# A nanobody against the helical flank of a P-II protein

The surface this nanobody is modelled to cover lies on nitrogen regulatory protein P-II from Leptonema illini. It takes in two helices, their adjoining loops and part of a strand, and mixes hydrophobic with charged side chains. All structures and binding effects here are computed, not measured.

Target sequence: MKKIEAYIRPFKLEELKKELLALGVSELRFFPVQEWSEVHVQEFYRGTVFEVDFVTRTVLMLLVEDEAVERVIRVIQNLCSTGSRQESGEGDGRVLVIPVEREVRL

Starting nanobody: EVQLVESGGGLVQAGGSLGLSCSASGLDVEMGLMGWYRQAPGKQREFVARIDIVGRKEYADTVKGRFTISRDNAKNTVYLQMNSLKPEDTAVYYCSSRQSATAEYWGQGTLVTVSS

Modelled complex:
Amino acid sequence: MKKIEAYIRPFKLEELKKELLALGVSELRFFPVQEWSEVHVQEFYRGTVFEVDFVTRTVLMLLVEDEAVERVIRVIQNLCSTGSRQESGEGDGRVLVIPVEREVRL
Amino acid sequence: EVQLVESGGGLVQAGGSLGLSCSASGLDVEMGLMGWYRQAPGKQREFVARIDIVGRKEYADTVKGRFTISRDNAKNTVYLQMNSLKPEDTAVYYCSSRQSATAEYWGQGTLVTVSS
Repeated sequence: MKKIEAYIRPFKLEELKKELLALGVSELRFFPVQEWSEVHVQEFYRGTVFEVDFVTRTVLMLLVEDEAVERVIRVIQNLCSTGSRQESGEGDGRVLVIPVEREVRL
Repeated sequence: EVQLVESGGGLVQAGGSLGLSCSASGLDVEMGLMGWYRQAPGKQREFVARIDIVGRKEYADTVKGRFTISRDNAKNTVYLQMNSLKPEDTAVYYCSSRQSATAEYWGQGTLVTVSS
């Protein structure tokens, strides 16, 4: 069993959630994070452009069977990847695959 | 064109076993929520088994422990192995596929008859 942690652009969350639920995924967890960046990122607020030292991501987490890892990654890539890094030095995010030694339900 | 074609139905005696297959074209069984449903004469279609994108399998309580769903991505085929069959399992069995939030497909069905 593996844990998938997908670091995605925040605005992608609803589409990814909708598609995963339609494919039978019933347990999803997500939370916002800020990732520190050496490359200052331009933000727009009330008509003003300013620079910050972080990128905002949403982390989406789910458990998958070992044989499902690659196909879940493909779903995430298809919905969340633009295939380009031309935007402000930001990437589309990343996906971590983490071994789960043991799950105990309470 | 998307097609799901069930096969392997037939007549079997109670206590026997039967394997159903669902061959897909125009979609990848690997990338979908694949399922089996059945409809007995005069009854509503009911859920039997499904396998989802994360590899989780679910079964109706009435078949749990007797039926097994699986998929073979290389053959683009989903299977339902049915063991310890009972007359109550007599039905037309349908394969289903959900490929996205808006794309759902059904096969034509295969008849399974379990005689006592």

Numbering runs sequentially along each chain, not by an antibody scheme. Each trial makes substitutions in the parent sequence, meaning the best binder so far, within its binding loops CDR1, CDR2 and CDR3.

## The loop around target Gly24 and the neighbouring helix

Q: Does Asp52→Asn in CDR2 give better predicted affinity than the starting sequence has?

A: Yes, better predicted affinity. The starting binder has no reliable placement on the target, whereas Asn52 rests against target Gly24 and hydrogen-bonds to its backbone. A neutral amide probably suits this exposed backbone better than a negative charge does. The substitution enters the parent sequence.

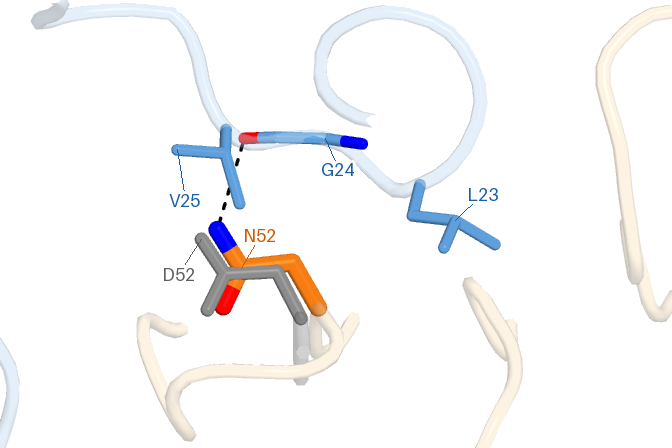
Asp52→Asn beside target Leu23, Gly24 and Val25, with the old side chain gray, the new one orange and target residues blue. Dashes in these pictures mark polar contacts in a single prediction; the text goes by what most predictions agree on, which may be fewer bonds.

Q: Would the CDR1 variant Met31→Phe/Leu33→Ser be preferred over the parent sequence?

A: No, the parent sequence is predicted to bind better. Its Met31 lies against target Arg71 and Arg74, and its Leu33 covers target Leu23 and Gly24. The variant cannot be placed with confidence. Serine may give up useful hydrophobic cover, but either substitution could be responsible.

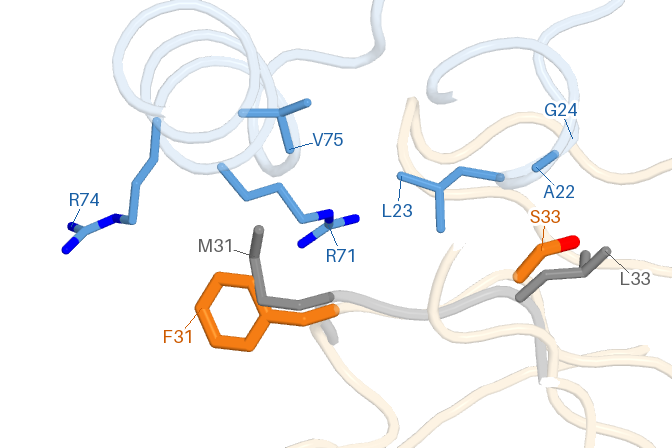
Met31→Phe/Leu33→Ser with target Leu23, Gly24, Arg71 and Arg74.

Q: Could Val54→Ile/Arg98→Tyr give the binder a tighter hold?

A: No, the modelled hold is far looser. Binder Val54 in CDR2 touches target Val25, Val64 and Ala68, while binder Arg98 in CDR3 meets target Ala22. With both replaced, no dependable pose remains, and their effects cannot be separated.

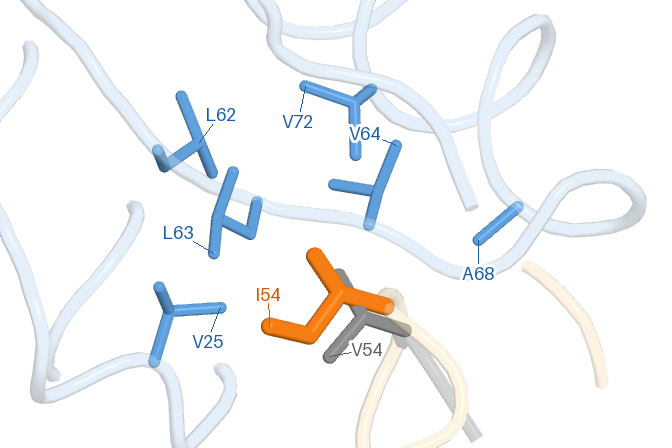
Val54→Ile among target Val25, Val64 and Ala68.

Q: Can Met31→Trp be regarded as beneficial for engaging the target?

A: No, it is predicted to be detrimental. Flexible methionine lies along target Arg71 and Arg74, but with tryptophan the binder's position becomes uncertain. The large, rigid ring may fit poorly against them.

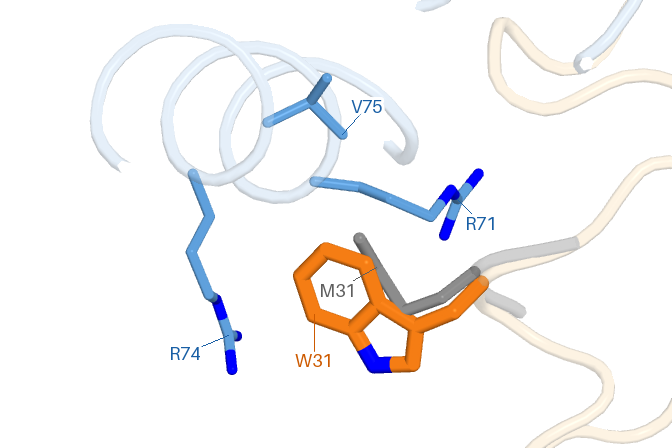
Met31→Trp beside target Arg71, Arg74 and Val75.

## The hydrophobic patch at target Leu23 and Val25

Q: Does Ile53→Trp in CDR2 improve on the predicted affinity of the parent sequence?

A: No, predicted affinity is poorer. Binder Ile53 nestles against target Leu23 and Arg71, and its backbone hydrogen-bonds to both. The variant finds no convincing placement, perhaps because tryptophan crowds this space.

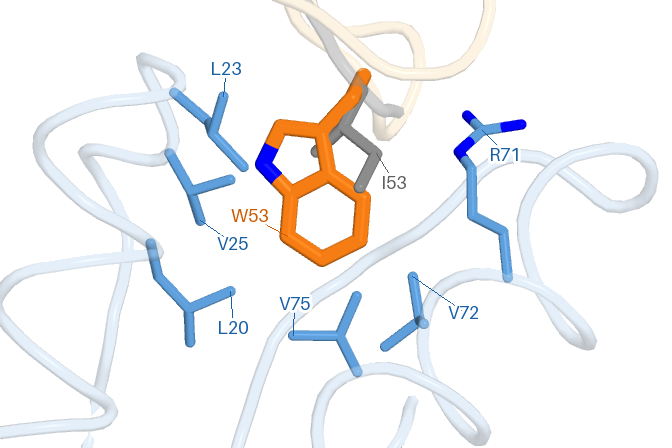
Ile53→Trp among target Leu23, Val25, Arg71 and Val75.

Q: Would the Val54→Leu variant be preferred for engaging the target?

A: Yes, it is predicted to bind far better. Leucine keeps valine's contacts with target Val25 and Val64 and drops the one with Ala68. Its longer reach may fit the hydrophobic surface more snugly, though the contacts alone do not explain so large a gain. Leu54 is carried forward.

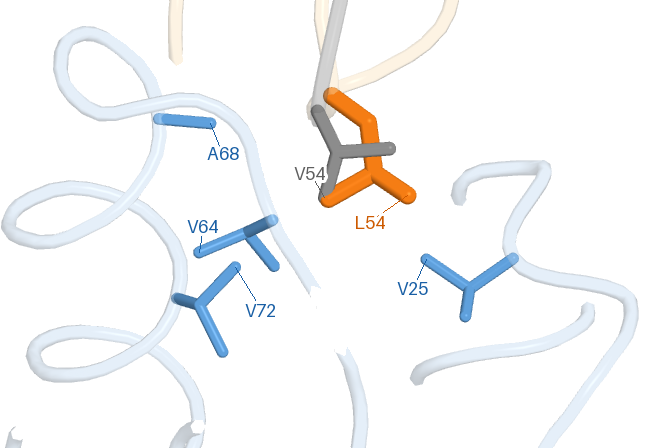
Val54→Leu beside target Val25, Val64 and Ala68.

Q: Could Ile53→Thr/Arg98→Phe tighten the hold on the target?

A: No, a far looser hold is expected. The parent sequence sets Ile53 against target Leu23 and Arg71, and Arg98 against target Ala22; the variant has no trustworthy pose. Smaller, polar threonine may weaken the packing, but this trial does not isolate it.

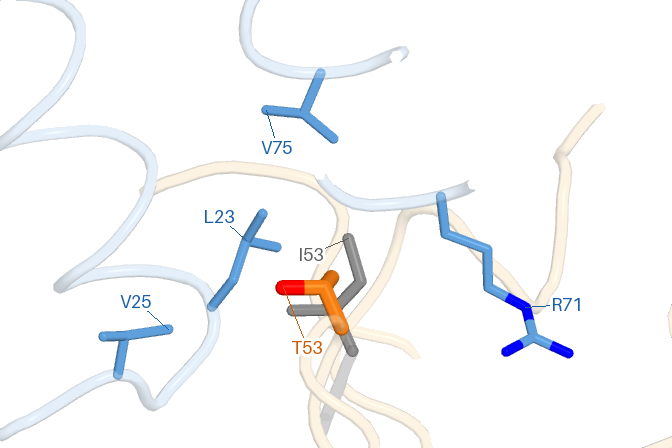
Ile53→Thr with target Leu23, Val25 and Arg71.

Q: Can Leu33→Phe be counted as beneficial?

A: No, it is inconsequential in the prediction. The ring covers target Leu23 and Gly24 as leucine does, suggesting room for either hydrophobic shape. The parent sequence keeps Leu33.

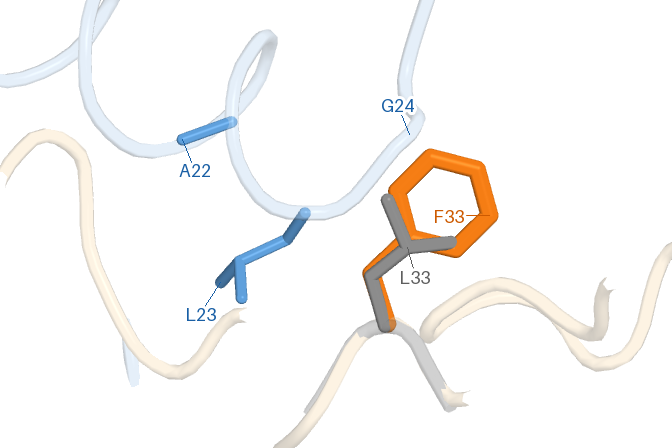
Leu33→Phe over target Ala22, Leu23 and Gly24.

Q: Does Ile53→Gln give the binder better computed affinity?

A: No, computed affinity is far poorer. Isoleucine's fit against target Leu23 and Arg71 gives way to an uncertain placement. Taken with the tryptophan result, this suggests that the site favors a compact hydrophobic side chain.

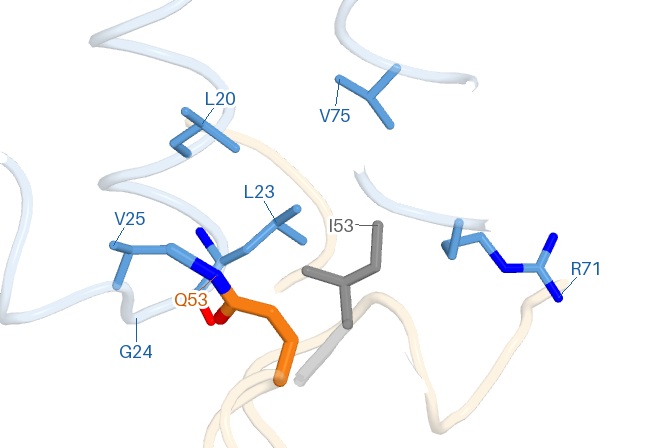
Ile53→Gln among target Leu23, Val25 and Arg71.

## CDR1 and the segment around target Glu65

Q: Would the CDR1 variant Asp28→Leu/Met34→Glu be preferred over the parent sequence?

A: Yes, it is predicted to bind better. Neither position makes lasting contact with the target, before or after, so the effect seems indirect, perhaps through loop shape, and cannot be assigned to either alone.

New hydrogen bonds join the backbones of binder Leu54 and target Glu65, binder framework Asn73 and the target Glu67 backbone, and the binder Met31 backbone and target Arg71. Meanwhile Met31 stops leaning on target Arg71 and Arg74, and binder Ile53 loses its backbone bond to target Arg71. Both substitutions are carried forward.

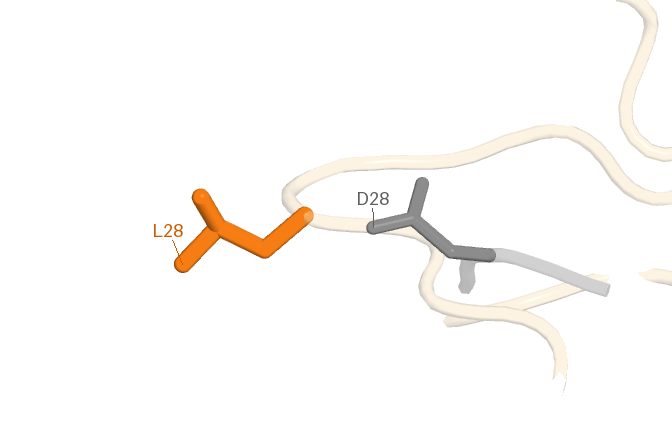
Asp28→Leu, with the old binder laid onto the new pose and no target residue near enough to draw.

Q: Could Ile53→Tyr/Leu54→Thr give a tighter hold?

A: No, the predicted hold is far looser. Binder Ile53 meets target Leu23 and Arg71, and binder Leu54 now touches target Val25 and Leu62. Replacing both leaves no reliable pose, plausibly through excess bulk at one site, lost hydrophobic surface at the other, or both.

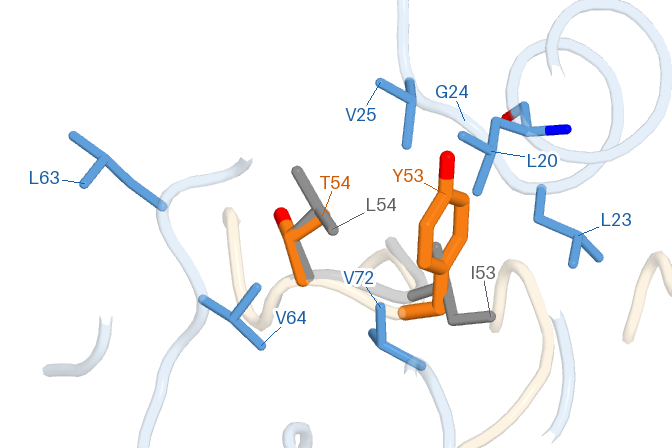
Ile53→Tyr/Leu54→Thr laid onto the earlier pose, near target Leu23, Val25 and Val64.

Q: Can Leu54→Met be regarded as beneficial?

A: No, it is predicted to be strongly detrimental. Methionine still touches target Val25 and trades target Leu62 for Val64, but the backbone bond to target Glu65 disappears, as does binder Asn73's bond to target Glu67. Leucine's shape appears to matter beyond its hydrophobicity.

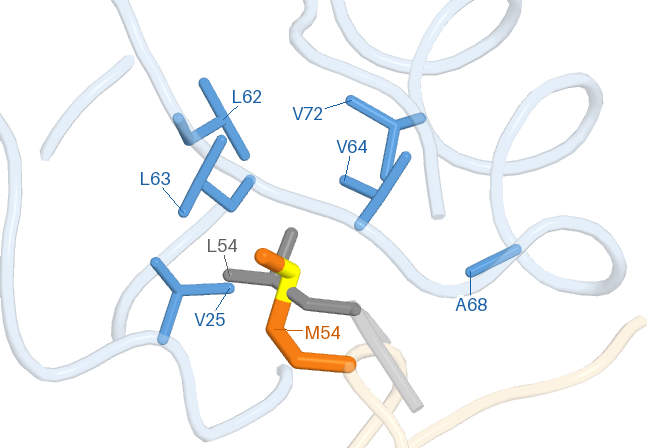
Leu54→Met among target Val25, Leu62 and Val64.

## The binder residues over target Gly24

Q: Does Leu33→Asp give better predicted affinity than the parent sequence has?

A: No, far poorer predicted affinity. Aspartate still lies on target Leu23 and Gly24, where shielding its charge from water is probably costly. Binder Glu30 also loses its salt bridge to target Arg71, and the binder's own Arg71 comes close to that like charge.

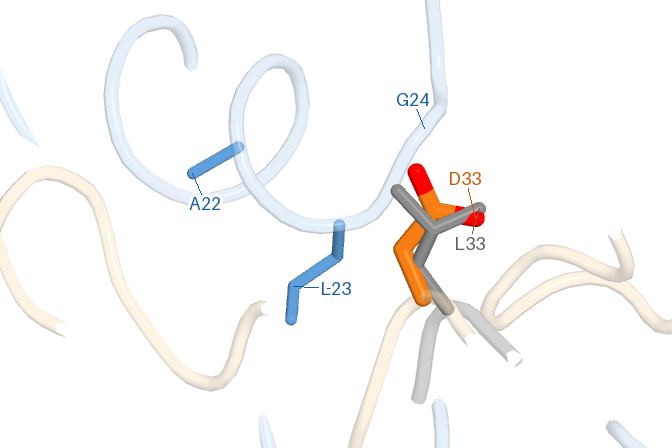
Leu33→Asp beside target Ala22, Leu23 and Gly24.

Q: Would the Leu33→Met variant be preferred?

A: No, the parent sequence is expected to bind better. Contact with target Leu23 and Gly24 persists, but binder Glu30's salt bridge to target Arg71 and binder Leu54's backbone bond to target Glu65 are lost. Flexible methionine may brace the interface less well than leucine or phenylalanine.

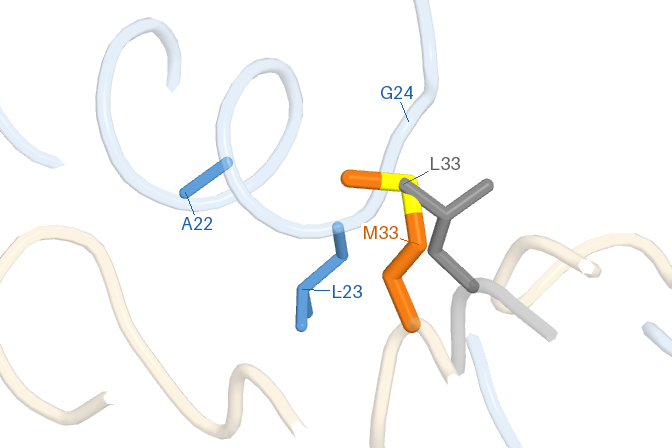
Leu33→Met against target Ala22, Leu23 and Gly24.

Q: Could Asn52→Ala tighten the binder's hold?

A: No, the modelled hold is far looser. Alanine touches target Gly24 but cannot make asparagine's hydrogen bond. Binder Leu33 also leaves that glycine, and binder Glu30 loses its salt bridge to target Arg71, so a methyl group may be too small to support the surrounding contacts.

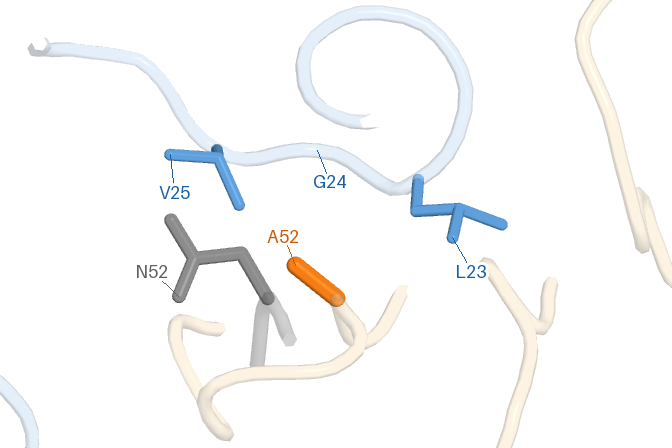
Asn52→Ala beside target Leu23, Gly24 and Val25.

## The charged borders and the loop between them

Q: Can Glu30→Asp in CDR1 be considered beneficial?

A: No, it is computed to be strongly detrimental. Aspartate retains glutamate's salt bridges to target Arg71 and Arg74. However, backbone hydrogen bonds to target Arg71 move from binder Met31 and Gln99 to binder Asp30 and Ile53, and the binder's Arg71 approaches the target's. The shorter acid may keep its partners only by pulling the interface into a poorer arrangement.

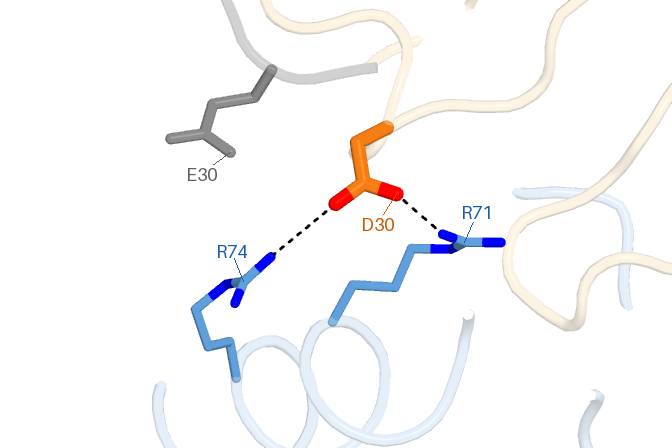
Glu30→Asp facing target Arg71 and Arg74, with the old binder laid onto the new pose.

Q: Does Asn52→Thr give better predicted affinity?

A: No, predicted affinity is about equal. Threonine rests on target Gly24 without asparagine's hydrogen bond, so that bond seems dispensable, and alanine's shortfall more likely reflects its size. The parent sequence keeps Asn52.

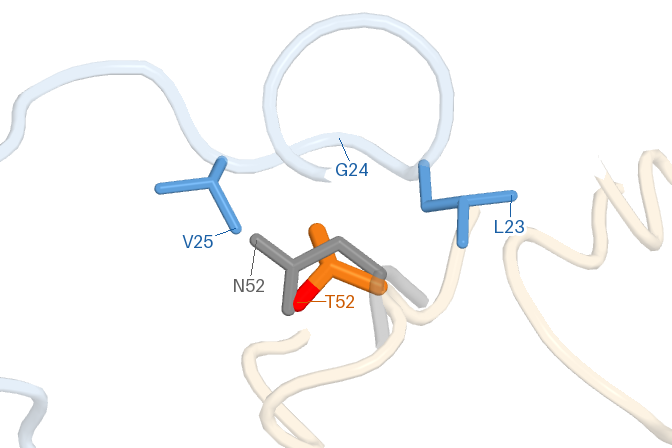
Asn52→Thr next to target Leu23, Gly24 and Val25.

Q: Would the CDR1 variant Gly32→Ser be preferred over the parent sequence?

A: No, neither is predicted to bind better. Glycine only grazes target Leu23, while serine sits against it and hydrogen-bonds to target Arg71. Binder Met31 loses its backbone bond to that arginine, which may offset the added contacts. The binder retains Gly32.

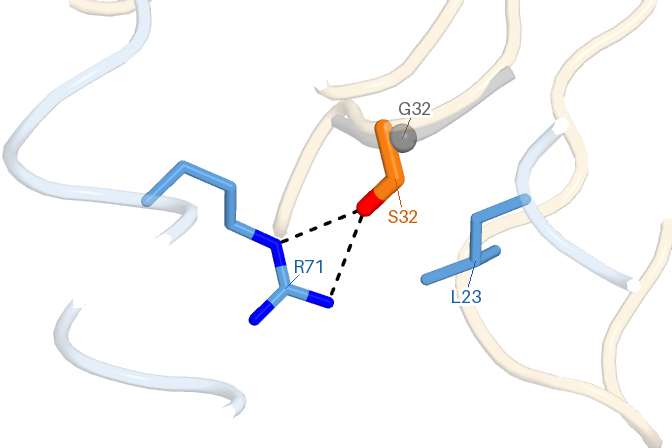
Gly32→Ser with target Leu23 and Arg71.

Q: Could Met31→Tyr/Arg56→Tyr give the binder a tighter hold?

A: No, the predicted hold is far looser. Binder Tyr31 lies along target Arg71 and Arg74, exchanging a backbone hydrogen bond with the former for a bond to the latter. In CDR2, Tyr56 touches target Glu65 and bonds to the target Leu63 backbone, but forfeits arginine's salt bridges to target Glu65 and Glu103. Binder Glu30 also loses its bridge to target Arg74. Lost charge pairing is a plausible cause, though neither substitution is tested alone.

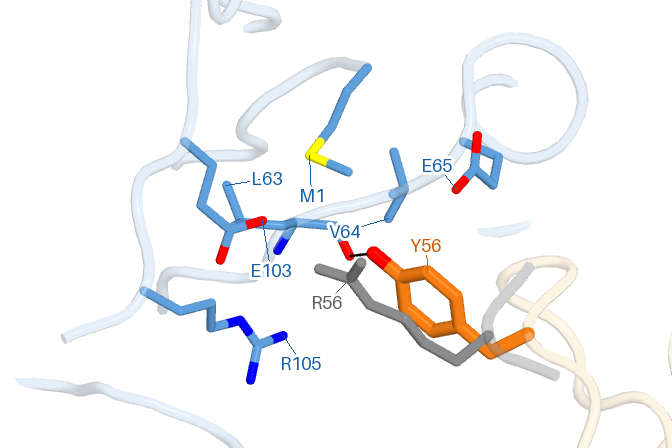
Arg56→Tyr near target Leu63, Glu65, Glu103 and Arg105.

## The interface as a whole

The best design carries Asp28→Leu/Met34→Glu/Asp52→Asn/Val54→Leu. It has a confidently modelled interface and is predicted to bind far better than the starting nanobody.

Final sequence: EVQLVESGGGLVQAGGSLGLSCSASGLLVEMGLEGWYRQAPGKQREFVARINILGRKEYADTVKGRFTISRDNAKNTVYLQMNSLKPEDTAVYYCSSRQSATAEYWGQGTLVTVSS

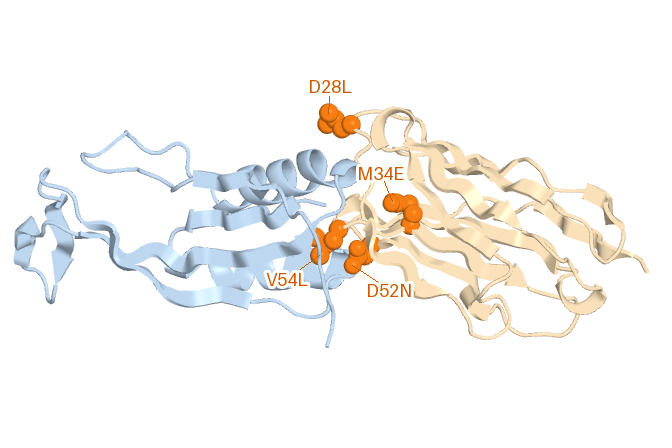
The final complex, with the target pale blue, the binder pale orange and side chains that differ from the start as orange spheres.

The predictions favor a closely fitted hydrophobic center: binder Ile53 against target Leu23, binder Leu54 against target Val25 and Leu62, and leucine or phenylalanine at binder position 33. Over target Gly24, binder position 52 suits a neutral, modestly sized side chain such as asparagine or threonine.

At the borders they favor complementary charges, with binder Glu30 reaching target Arg71 and Arg74, and probably binder Arg56 pairing with target Glu65 and Glu103. Binder Leu28 and Glu34 are favored as a pair, despite making no steady contact.

In the binder, they disfavor aspartate at 30, 33 or 52, alanine at 52, tryptophan at 31 or 53, glutamine at 53, and methionine at 33 or 54. On this surface, side-chain length and shape appear to matter even when charge or hydrophobicity is preserved.